Q: The target is a 4Fe-4S binding protein from Clostridia, possibly just one domain of it: MTCHFKILLNEKWCKDCGICAAYCPKTVLVINEMKKLIVAGEEKCIGCGLCEFRCPDMAITVEKREVK

The starting antibody Fv is: VH: QVQLVQSGAEVKKPGASVKVSCKASGYTFTDYFISWVRQAPGQGIEWMGWILPLIGSTNYAQKVQGRVTMTTDRSTSTAYMDLRSLRSDDTAVYYCAREARETVGGDDDDDNEIVWGQGTTVTVSS VL: DVVMTQSPLSLPVTLGQPASISCRSSQSLLDIFGDSDLNWFQQRPGQSPRRLIYKASNRDSGVPDRFSGSGSGTDFTLKISRVEAEDVGFYYCMQDYYAYSTFGGGTKVEIK

Backbone model:
């Protein structure tokens, strides 16, 4: 049984502050050239929860998924 | 100087539990992941999981899922690995490691280095 | 799960000569940034493991220049340009691309 993680970003609440990207140990979250937060490497997510813990706008949720 | 010092060797019977400690010093304990691996006699290295002390989040290898609990005590800067329902094939040397931390662009000079504990031998006699 | 396959299992070498160890991943470790999350570890007899290489080709601090890593995606190589007596031991590749880590089976390097 293999577990993967999905990053759920609420774009309505997100202010593109970049705090979650700065703390992500796997560079899953990045600020692009347009200064917008994107999920750029979701398959590398380890589920640590730093992005949820640090987000001041509560715009990020990390969801555990089981993949066959 | 960053240092991880593990608890001493354990001899256990099948069905028992073991709790190995890993005392960290020389760095900010909550900033770094602690991983655990093990190595059975004459065998390669097997990853067991990690814990992030800041949050308490964990991730465990599938082989030991359900039998392992990793915890920390931030007041003593100590990580613990508790393995239950021991079997003879759990006989191994258990290591803790402070994982390297990378920031964007490698800005933090003191810690793109993994630091290992000295190992704890756990013997499960049948 | 990702399987990491090393070859050779045993590598007897002559002092001062090059050595080469291969590691193959059952799934690609290449991310969208062009990095491959493949590490090389050394374990000398009776000692804890030590990381030599991270992200396929970057030497850890204090690792001698004679160690180099190469490869991308699924095929990786660790090279020792001139083997020294202190290089005896086991060498492991390890992927940490996914949420779980996987070590290769190891390669024993010994002086013949």
């Amino acid at each position: 049984m293999t577990c993967h993680f999905k990053i759920l970003l609420n774009e309505k609440w997100c202010k593109d502050c970049g705090i979650c990207a700065a703390y992500c140990p796997k560079t899953v979250l990045v600020i692009n050239e347009m200064k917008k937060l994107i999920v750029a490497g979701e398959e590398k997510c380890i589920g640590c929860g730093l992005c949820e813990f640090r987000c001041p706008d509560m715009a990020i949720t990390v969801e555990k998924r089981e993949v066959k | 100087q960053v240092q991880l010092v593990q608890s001493g060797a354990e001899v256990k019977k099948p069905g028992a539990s073991v709790k190995v400690s890993c005392k960290a010093s020389g760095y900010t304990f909550t900033d770094y992941f602690i991983s655990w691996v093990r190595q059975a006699p004459g065998q390669g290295i097997e990853w067991m999981g990690w814990i992030l002390p800041l949050i308490g989040s964990t991730n465990y290898a599938q082989k030991v899922q359900g039998r392992v609990t990793m915890t920390t005590d931030r007041s003593t800067s100590t990580a613990y690995m508790d393995l239950r329902s021991l079997r003879s094939d759990d006989t191994a040397v258990y290591y803790c490691a402070r994982e390297a931390r990378e920031t964007v662009g490698g800005d933090d000079d003191d810690d793109n280095e993994i630091v290992w504990g000295q190992g704890t031998t756990v013997t499960v006699s049948s | 799960d990702v399987v990491m396959t090393q070859s050779p299992l045993s590598l007897p070498v002559t002092l001062g000569q090059p050595a080469s160890i291969s590691c193959r991943s059952s799934q690609s470790l290449l991310d969208i940034f062009g990095d491959s999350d493949l590490n090389w570890f050394q374990q000398r007899p009776g000692q804890s493991p030590r990381r030599l290489i991270y992200k396929a080709s970057n030497r850890d601090s204090g690792v001698p220049d004679r160690f180099s890593g190469s490869g991308s995606g699924t095929d990786f190589t660790l090279k020792i340009s001139r083997v020294e007596a202190e290089d005896v031991g086991f060498y492991y590749c390890m992927q940490d691309y996914y949420a779980y880590s996987t070590f290769g089976g190891g390669t024993k390097v010994e002086i013949k």

Where do they meet?

A: The structures and binding outcomes here all come from computation, not measurement. H: and L: mark the antibody's heavy and light chains, each numbered sequentially; target residues have no prefix.

The site is mostly loops. The heavy chain covers a largely nonpolar patch formed by P25, I46, C48, G49, L50 and F53. The light chain meets the charged K26, E43 and K44, and reaches F5, T27, V30 and A40.

Q: What does A to Y at position L:99 do? This CDR-L3 alanine touches F5 and I46.

A: Predicted affinity is essentially unchanged, so the starting design remains the baseline. The tyrosine keeps both contacts, reaches T2 and C3, and hydrogen-bonds to the C3 backbone. There seems to be room for a ring, but the extra contacts bring no net benefit.

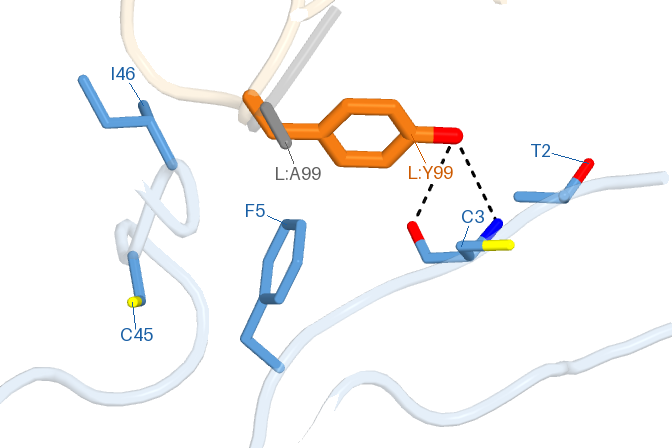
A to Y at position L:99 near T2, C3, F5, C45 and I46, with the old side chain gray, the new one orange and target residues blue. The close-ups each come from a single predicted structure, whose polar contacts are dashed; the text follows the consensus of the predictions, so the two can differ.

Q: Take F to Q at position L:33 with Y to G at position L:98. The CDR-L1 phenylalanine rests against T27 and V30, while the tyrosine only grazes E43 and I46.

A: Predicted affinity is higher, and the baseline takes both mutations. L:Q33 touches T27, L:G98 brushes E43 through I46, and L:Y100 gains a hydrogen bond to the C3 backbone. Glycine may let CDR-L3 settle closer, but the effects of the two mutations cannot be separated.

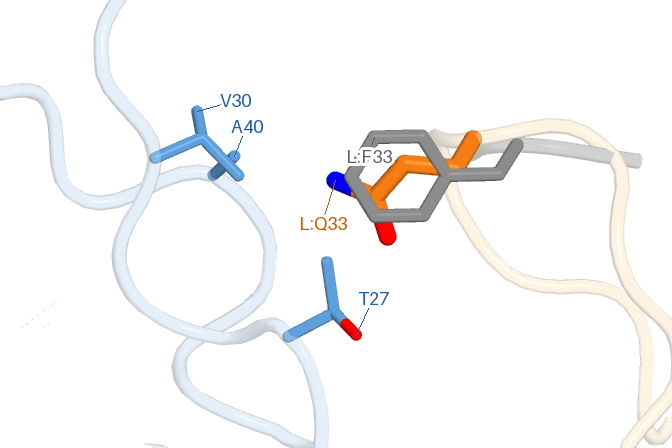
F to Q at position L:33, with T27, V30 and A40.

Q: How about F to V at position H:33 with Y to N at position L:100? H:F33, in CDR-H1, contacts P25, I46, C48 and L50; L:Y100 touches T2 and bonds to the C3 backbone.

A: The pair is expected to reduce affinity sharply, and the baseline stays. No reliable bound arrangement emerges. Removing two aromatic rings could leave gaps, though either mutation might be responsible.

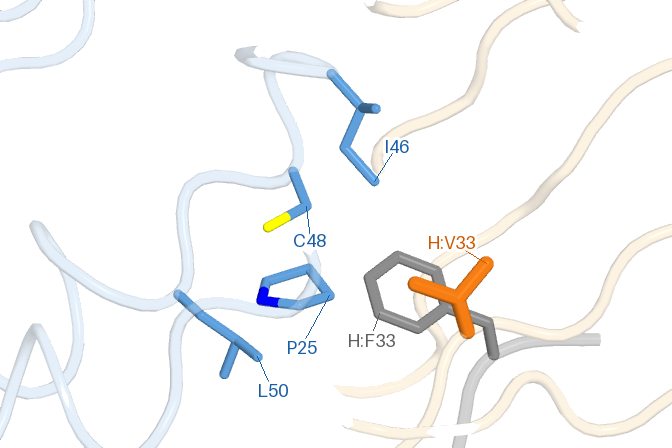
F to V at position H:33, with P25, I46, C48 and L50.

Q: And Q to L at position L:33, where glutamine touches T27?

A: The modelled interaction is about as strong as before, so glutamine stays. Leucine touches T27 too, suggesting that this contact does not need a polar side chain.

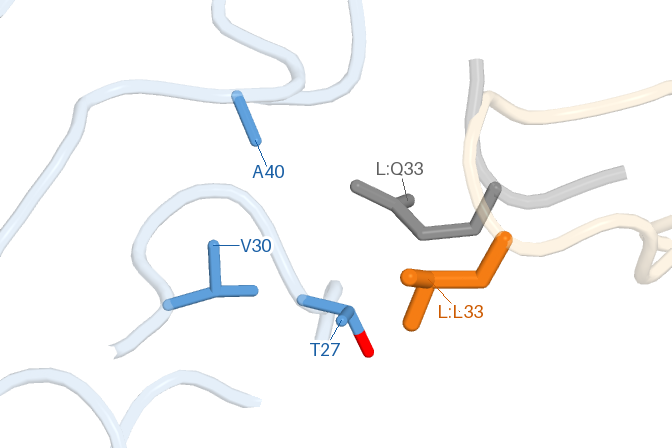
Q to L at position L:33, with T27, V30 and A40.

Q: In CDR-H2, H:S57 lies against C48 and hydrogen-bonds to its backbone. What about S to L at position H:57?

A: Predicted affinity is far lower, and serine stays. The complex cannot be modelled with confidence, but leucine may be too long for a spot so near the target's backbone.

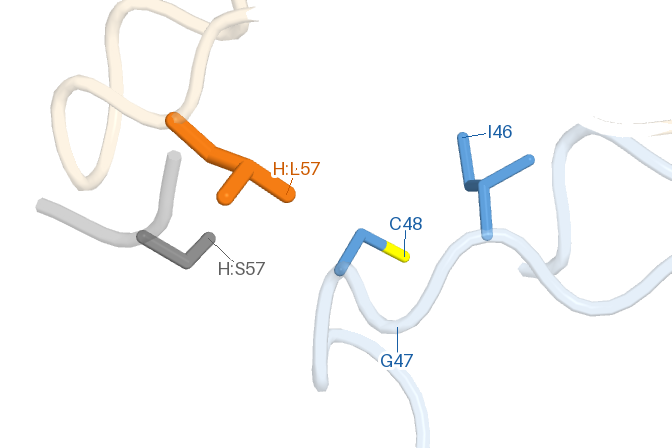
S to L at position H:57, with I46, G47 and C48.

Q: L:D96 holds K26 through a backbone hydrogen bond and a salt bridge. What follows from D to E at position L:96?

A: Little changes in predicted affinity, and the baseline stands. Glutamate keeps the backbone bond but loses the salt bridge, which therefore seems to contribute little.

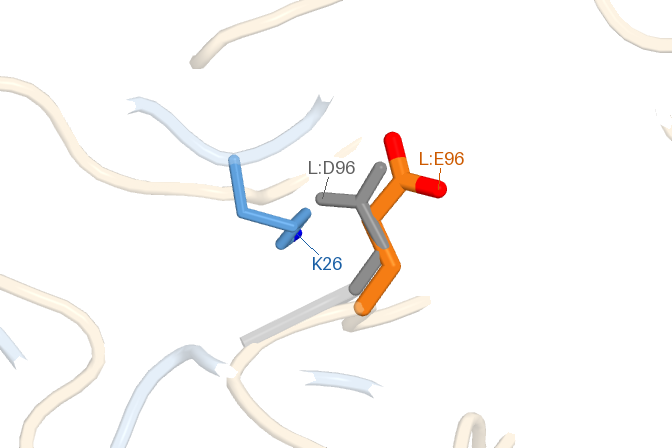
D to E at position L:96, with K26.

Q: What about D to W at position L:37? This CDR-L1 aspartate forms salt bridges with K26 and K44.

A: The modelled interaction gets stronger, and L:W37 joins the baseline. Tryptophan lies against both lysines, while L:Q33 gains a hydrogen bond to K44 and the L:Y97 backbone gains one to K26. Lysine has a long hydrocarbon stem, and covering it with a ring may be worth more than salt bridges that compete with water.

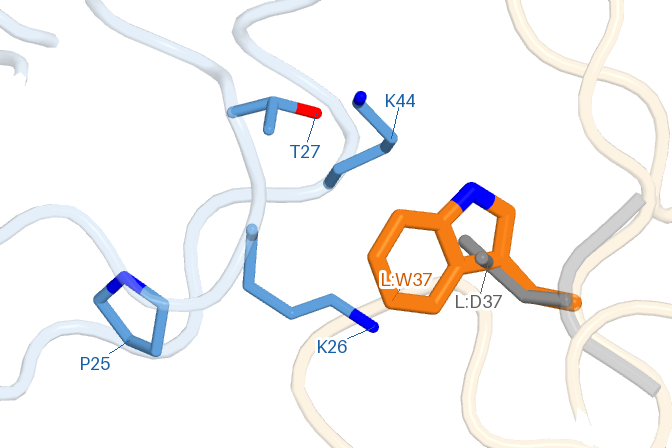
D to W at position L:37, with P25, K26, T27 and K44.

Q: Consider Q to L at position L:33 with Y to S at position L:97. The glutamine now bonds to K44 and the T27 backbone. The tyrosine lies against E43 and K44, hydrogen-bonds to E43, and binds K26 through its backbone.

A: The modelled interaction gets much weaker, so neither is kept. Leucine only touches T27, serine scarcely reaches K44, and L:D31 and L:W37 both lose hold of K44. New contacts elsewhere, including H:V104 with Y23, do not compensate. Losing the tyrosine is a plausible cause, but leucine was tolerated before glutamine had its K44 bond, so both may matter.

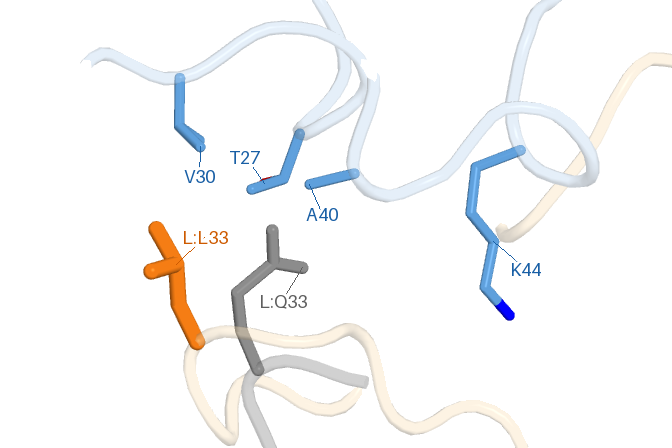
Q to L at position L:33, with T27, V30, A40 and K44.

Q: What happens with F to P at position H:33, replacing the ring that meets P25, I46, C48 and L50?

A: Predicted affinity is much lower, and the baseline holds. No dependable binding geometry is found. Proline probably cannot span the patch, and it may also distort the backbone.

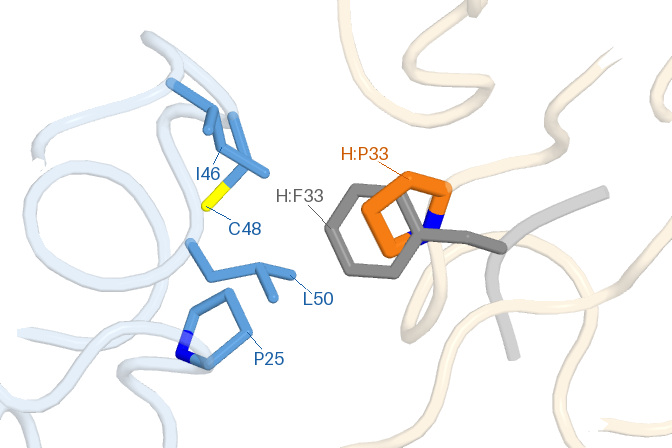
F to P at position H:33, with P25, I46, C48 and L50.

Q: And S to V at position H:57, the serine that touches C48 and bonds to its backbone?

A: Predicted affinity holds roughly level, leaving the baseline as it is. Valine touches C48 without the hydrogen bond, and L:Y100 loses some contact with C3. The bond appears dispensable, which points to size as leucine's problem.

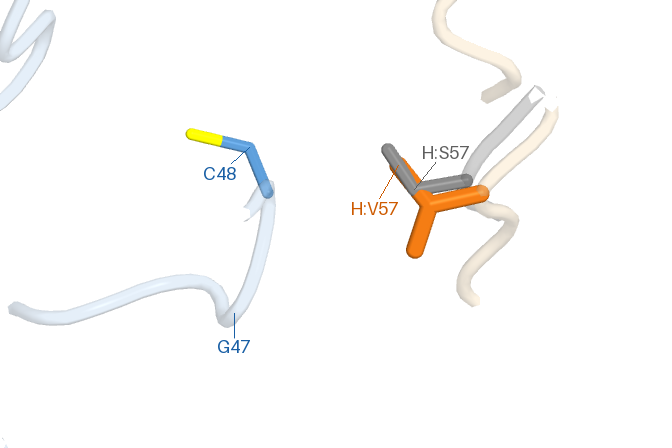
S to V at position H:57, with G47 and C48.

Q: How does F to Y at position H:33 fare with I to L at position H:55? H:F33 meets P25, I46, C48 and L50, and H:I55 meets G49, L50 and F53.

A: Together they are expected to reduce affinity greatly, and neither is carried forward. Leucine keeps the isoleucine's partners, while tyrosine loses only L50. The contacts hardly explain so large a drop, and this design cannot show which mutation causes it.

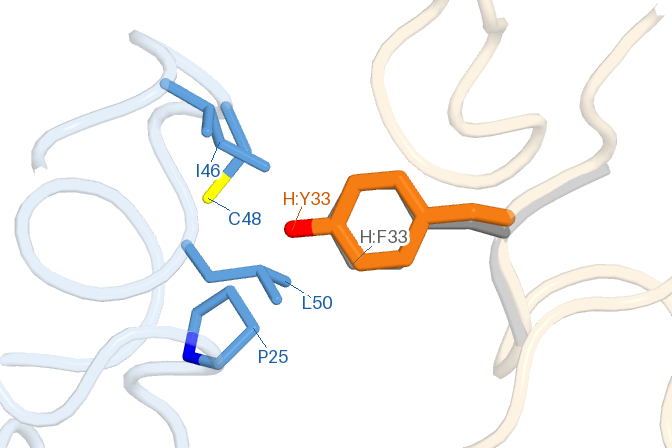
F to Y at position H:33, with P25, I46, C48 and L50.

Q: L:I32 rests against A40. What does I to A at position L:32 do?

A: It has no clear effect on predicted affinity, so isoleucine stays. Alanine only skims A40, and L:Q33 shifts its backbone-directed hydrogen bond from T27 to A40. This edge of the interface appears adaptable.

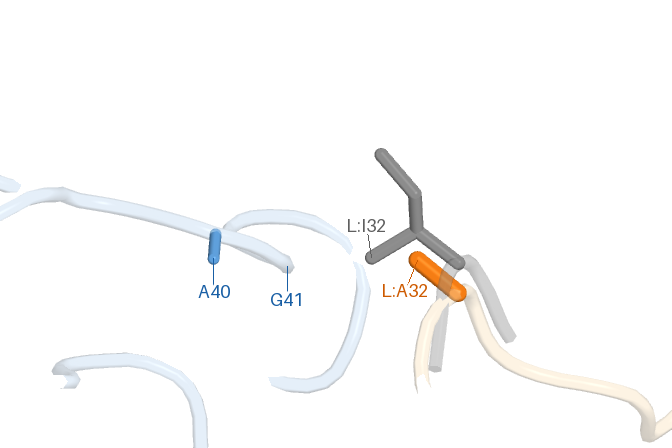
I to A at position L:32, with A40 and G41.

Q: What about F to Y at position H:33 alone, at the ring facing P25, I46, C48 and L50?

A: Predicted affinity is far lower, so phenylalanine stays. Tyrosine again keeps P25, I46 and C48 but loses L50. Its hydroxyl may crowd the patch or be buried without a partner. This mutation could account for the earlier pair's loss, leaving leucine at H:55 an open question.

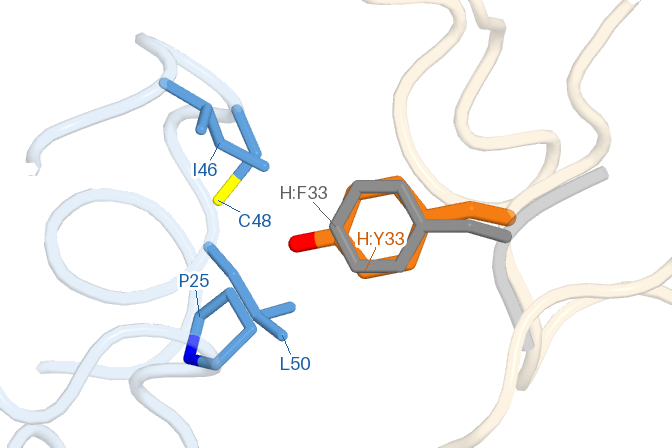
F to Y at position H:33 on its own, with P25, I46, C48 and L50.

Q: Suppose F to L at position H:33, on that same patch, comes with T to S at position H:103, a CDR-H3 residue with no stable target contact?

A: The modelled interaction gets far weaker, and the baseline is retained. Leucine only brushes I46 and C48, serine stays clear of the target, and H:I55 loses L50. A new salt bridge between H:D31 and R54 does not make up the loss. The missing ring is the likelier cause, although an indirect effect of serine remains possible.

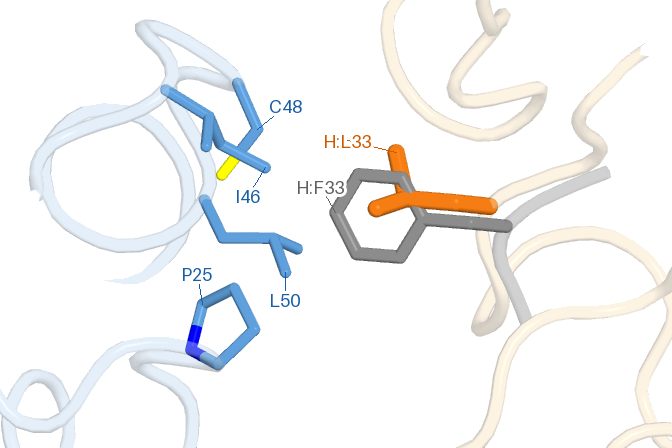
F to L at position H:33, with P25, I46, C48 and L50.

Q: What comes of A to G at position L:99, where alanine now touches F5?

A: This is expected to reduce affinity steeply, so alanine stays. Glycine loses F5 and just grazes C45 and I46. L:Y100 loses T2 and its bond to C3, and H:Q62 loses its bond to the M1 backbone. A second glycine beside L:G98 may make the loop too flexible, which fits the earlier tolerance of tyrosine.

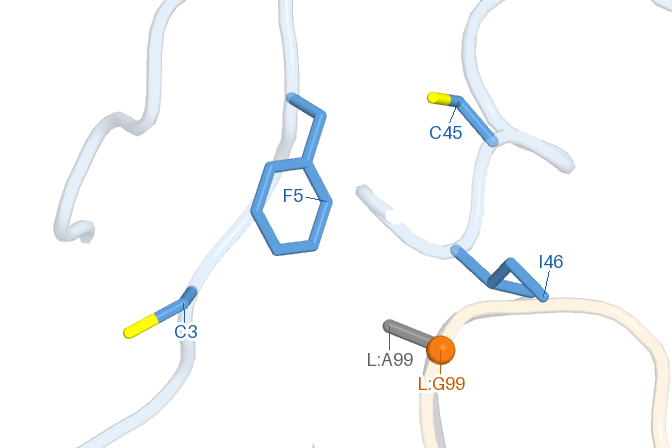
A to G at position L:99, with C3, F5, C45 and I46.

Q: And I to Q at position H:55, the isoleucine against G49, L50 and F53?

A: Predicted affinity is much lower, and the mutation is dropped. Glutamine keeps F53 and hydrogen-bonds to the C48 backbone, but loses G49 and L50. H:S57 also loses some contact with C48, and H:Q62 its bond to M1. A polar bond seems a poor exchange for nonpolar cover here.

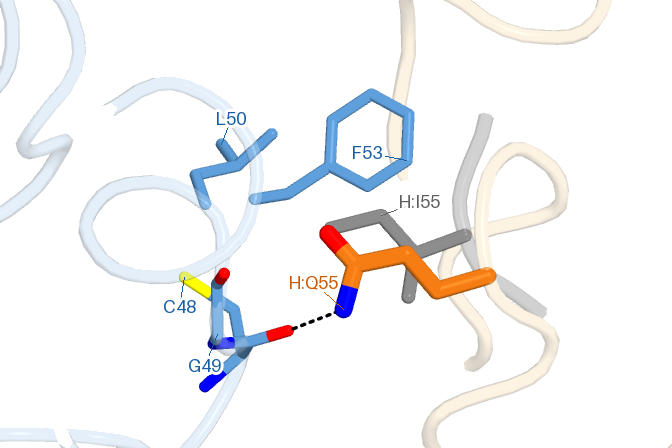
I to Q at position H:55, with C48, G49, L50 and F53.

Q: Which design is best overall?

A: The baseline carrying F to Q at position L:33, D to W at position L:37 and Y to G at position L:98. Its predicted affinity is far higher than the starting design's, and its interface is modelled with confidence.

Its sequence is: VH: QVQLVQSGAEVKKPGASVKVSCKASGYTFTDYFISWVRQAPGQGIEWMGWILPLIGSTNYAQKVQGRVTMTTDRSTSTAYMDLRSLRSDDTAVYYCAREARETVGGDDDDDNEIVWGQGTTVTVSS VL: DVVMTQSPLSLPVTLGQPASISCRSSQSLLDIQGDSWLNWFQQRPGQSPRRLIYKASNRDSGVPDRFSGSGSGTDFTLKISRVEAEDVGFYYCMQDYGAYSTFGGGTKVEIK

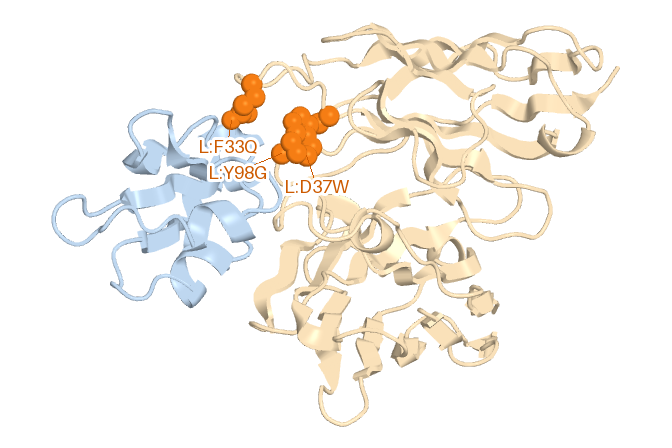
The whole final complex, with the target pale blue, the binder pale orange and side chains that differ from the start as orange spheres.

Q: What does this target want from a binder?

A: The predictions favor close nonpolar cover of the patch running from P25 to I46, C48, L50 and F53. That means phenylalanine at H:33 and a hydrophobic residue such as isoleucine at H:55, alongside H:W50, H:L52 and H:L54, which were not varied. H:57 should be compact, like serine or valine.

At K26 and K44, they favor tryptophan over aspartate at L:37, with L:D31 supplying a salt bridge. L:Q33 and L:G98 are favored as a pair. L:Y97 and L:Y100 look worth keeping, though neither was changed alone, while L:32 and L:96 tolerate the modest changes tried.

They argue against replacing H:F33, even with tyrosine, and against glutamine at H:55, leucine at H:57 and glycine at L:99.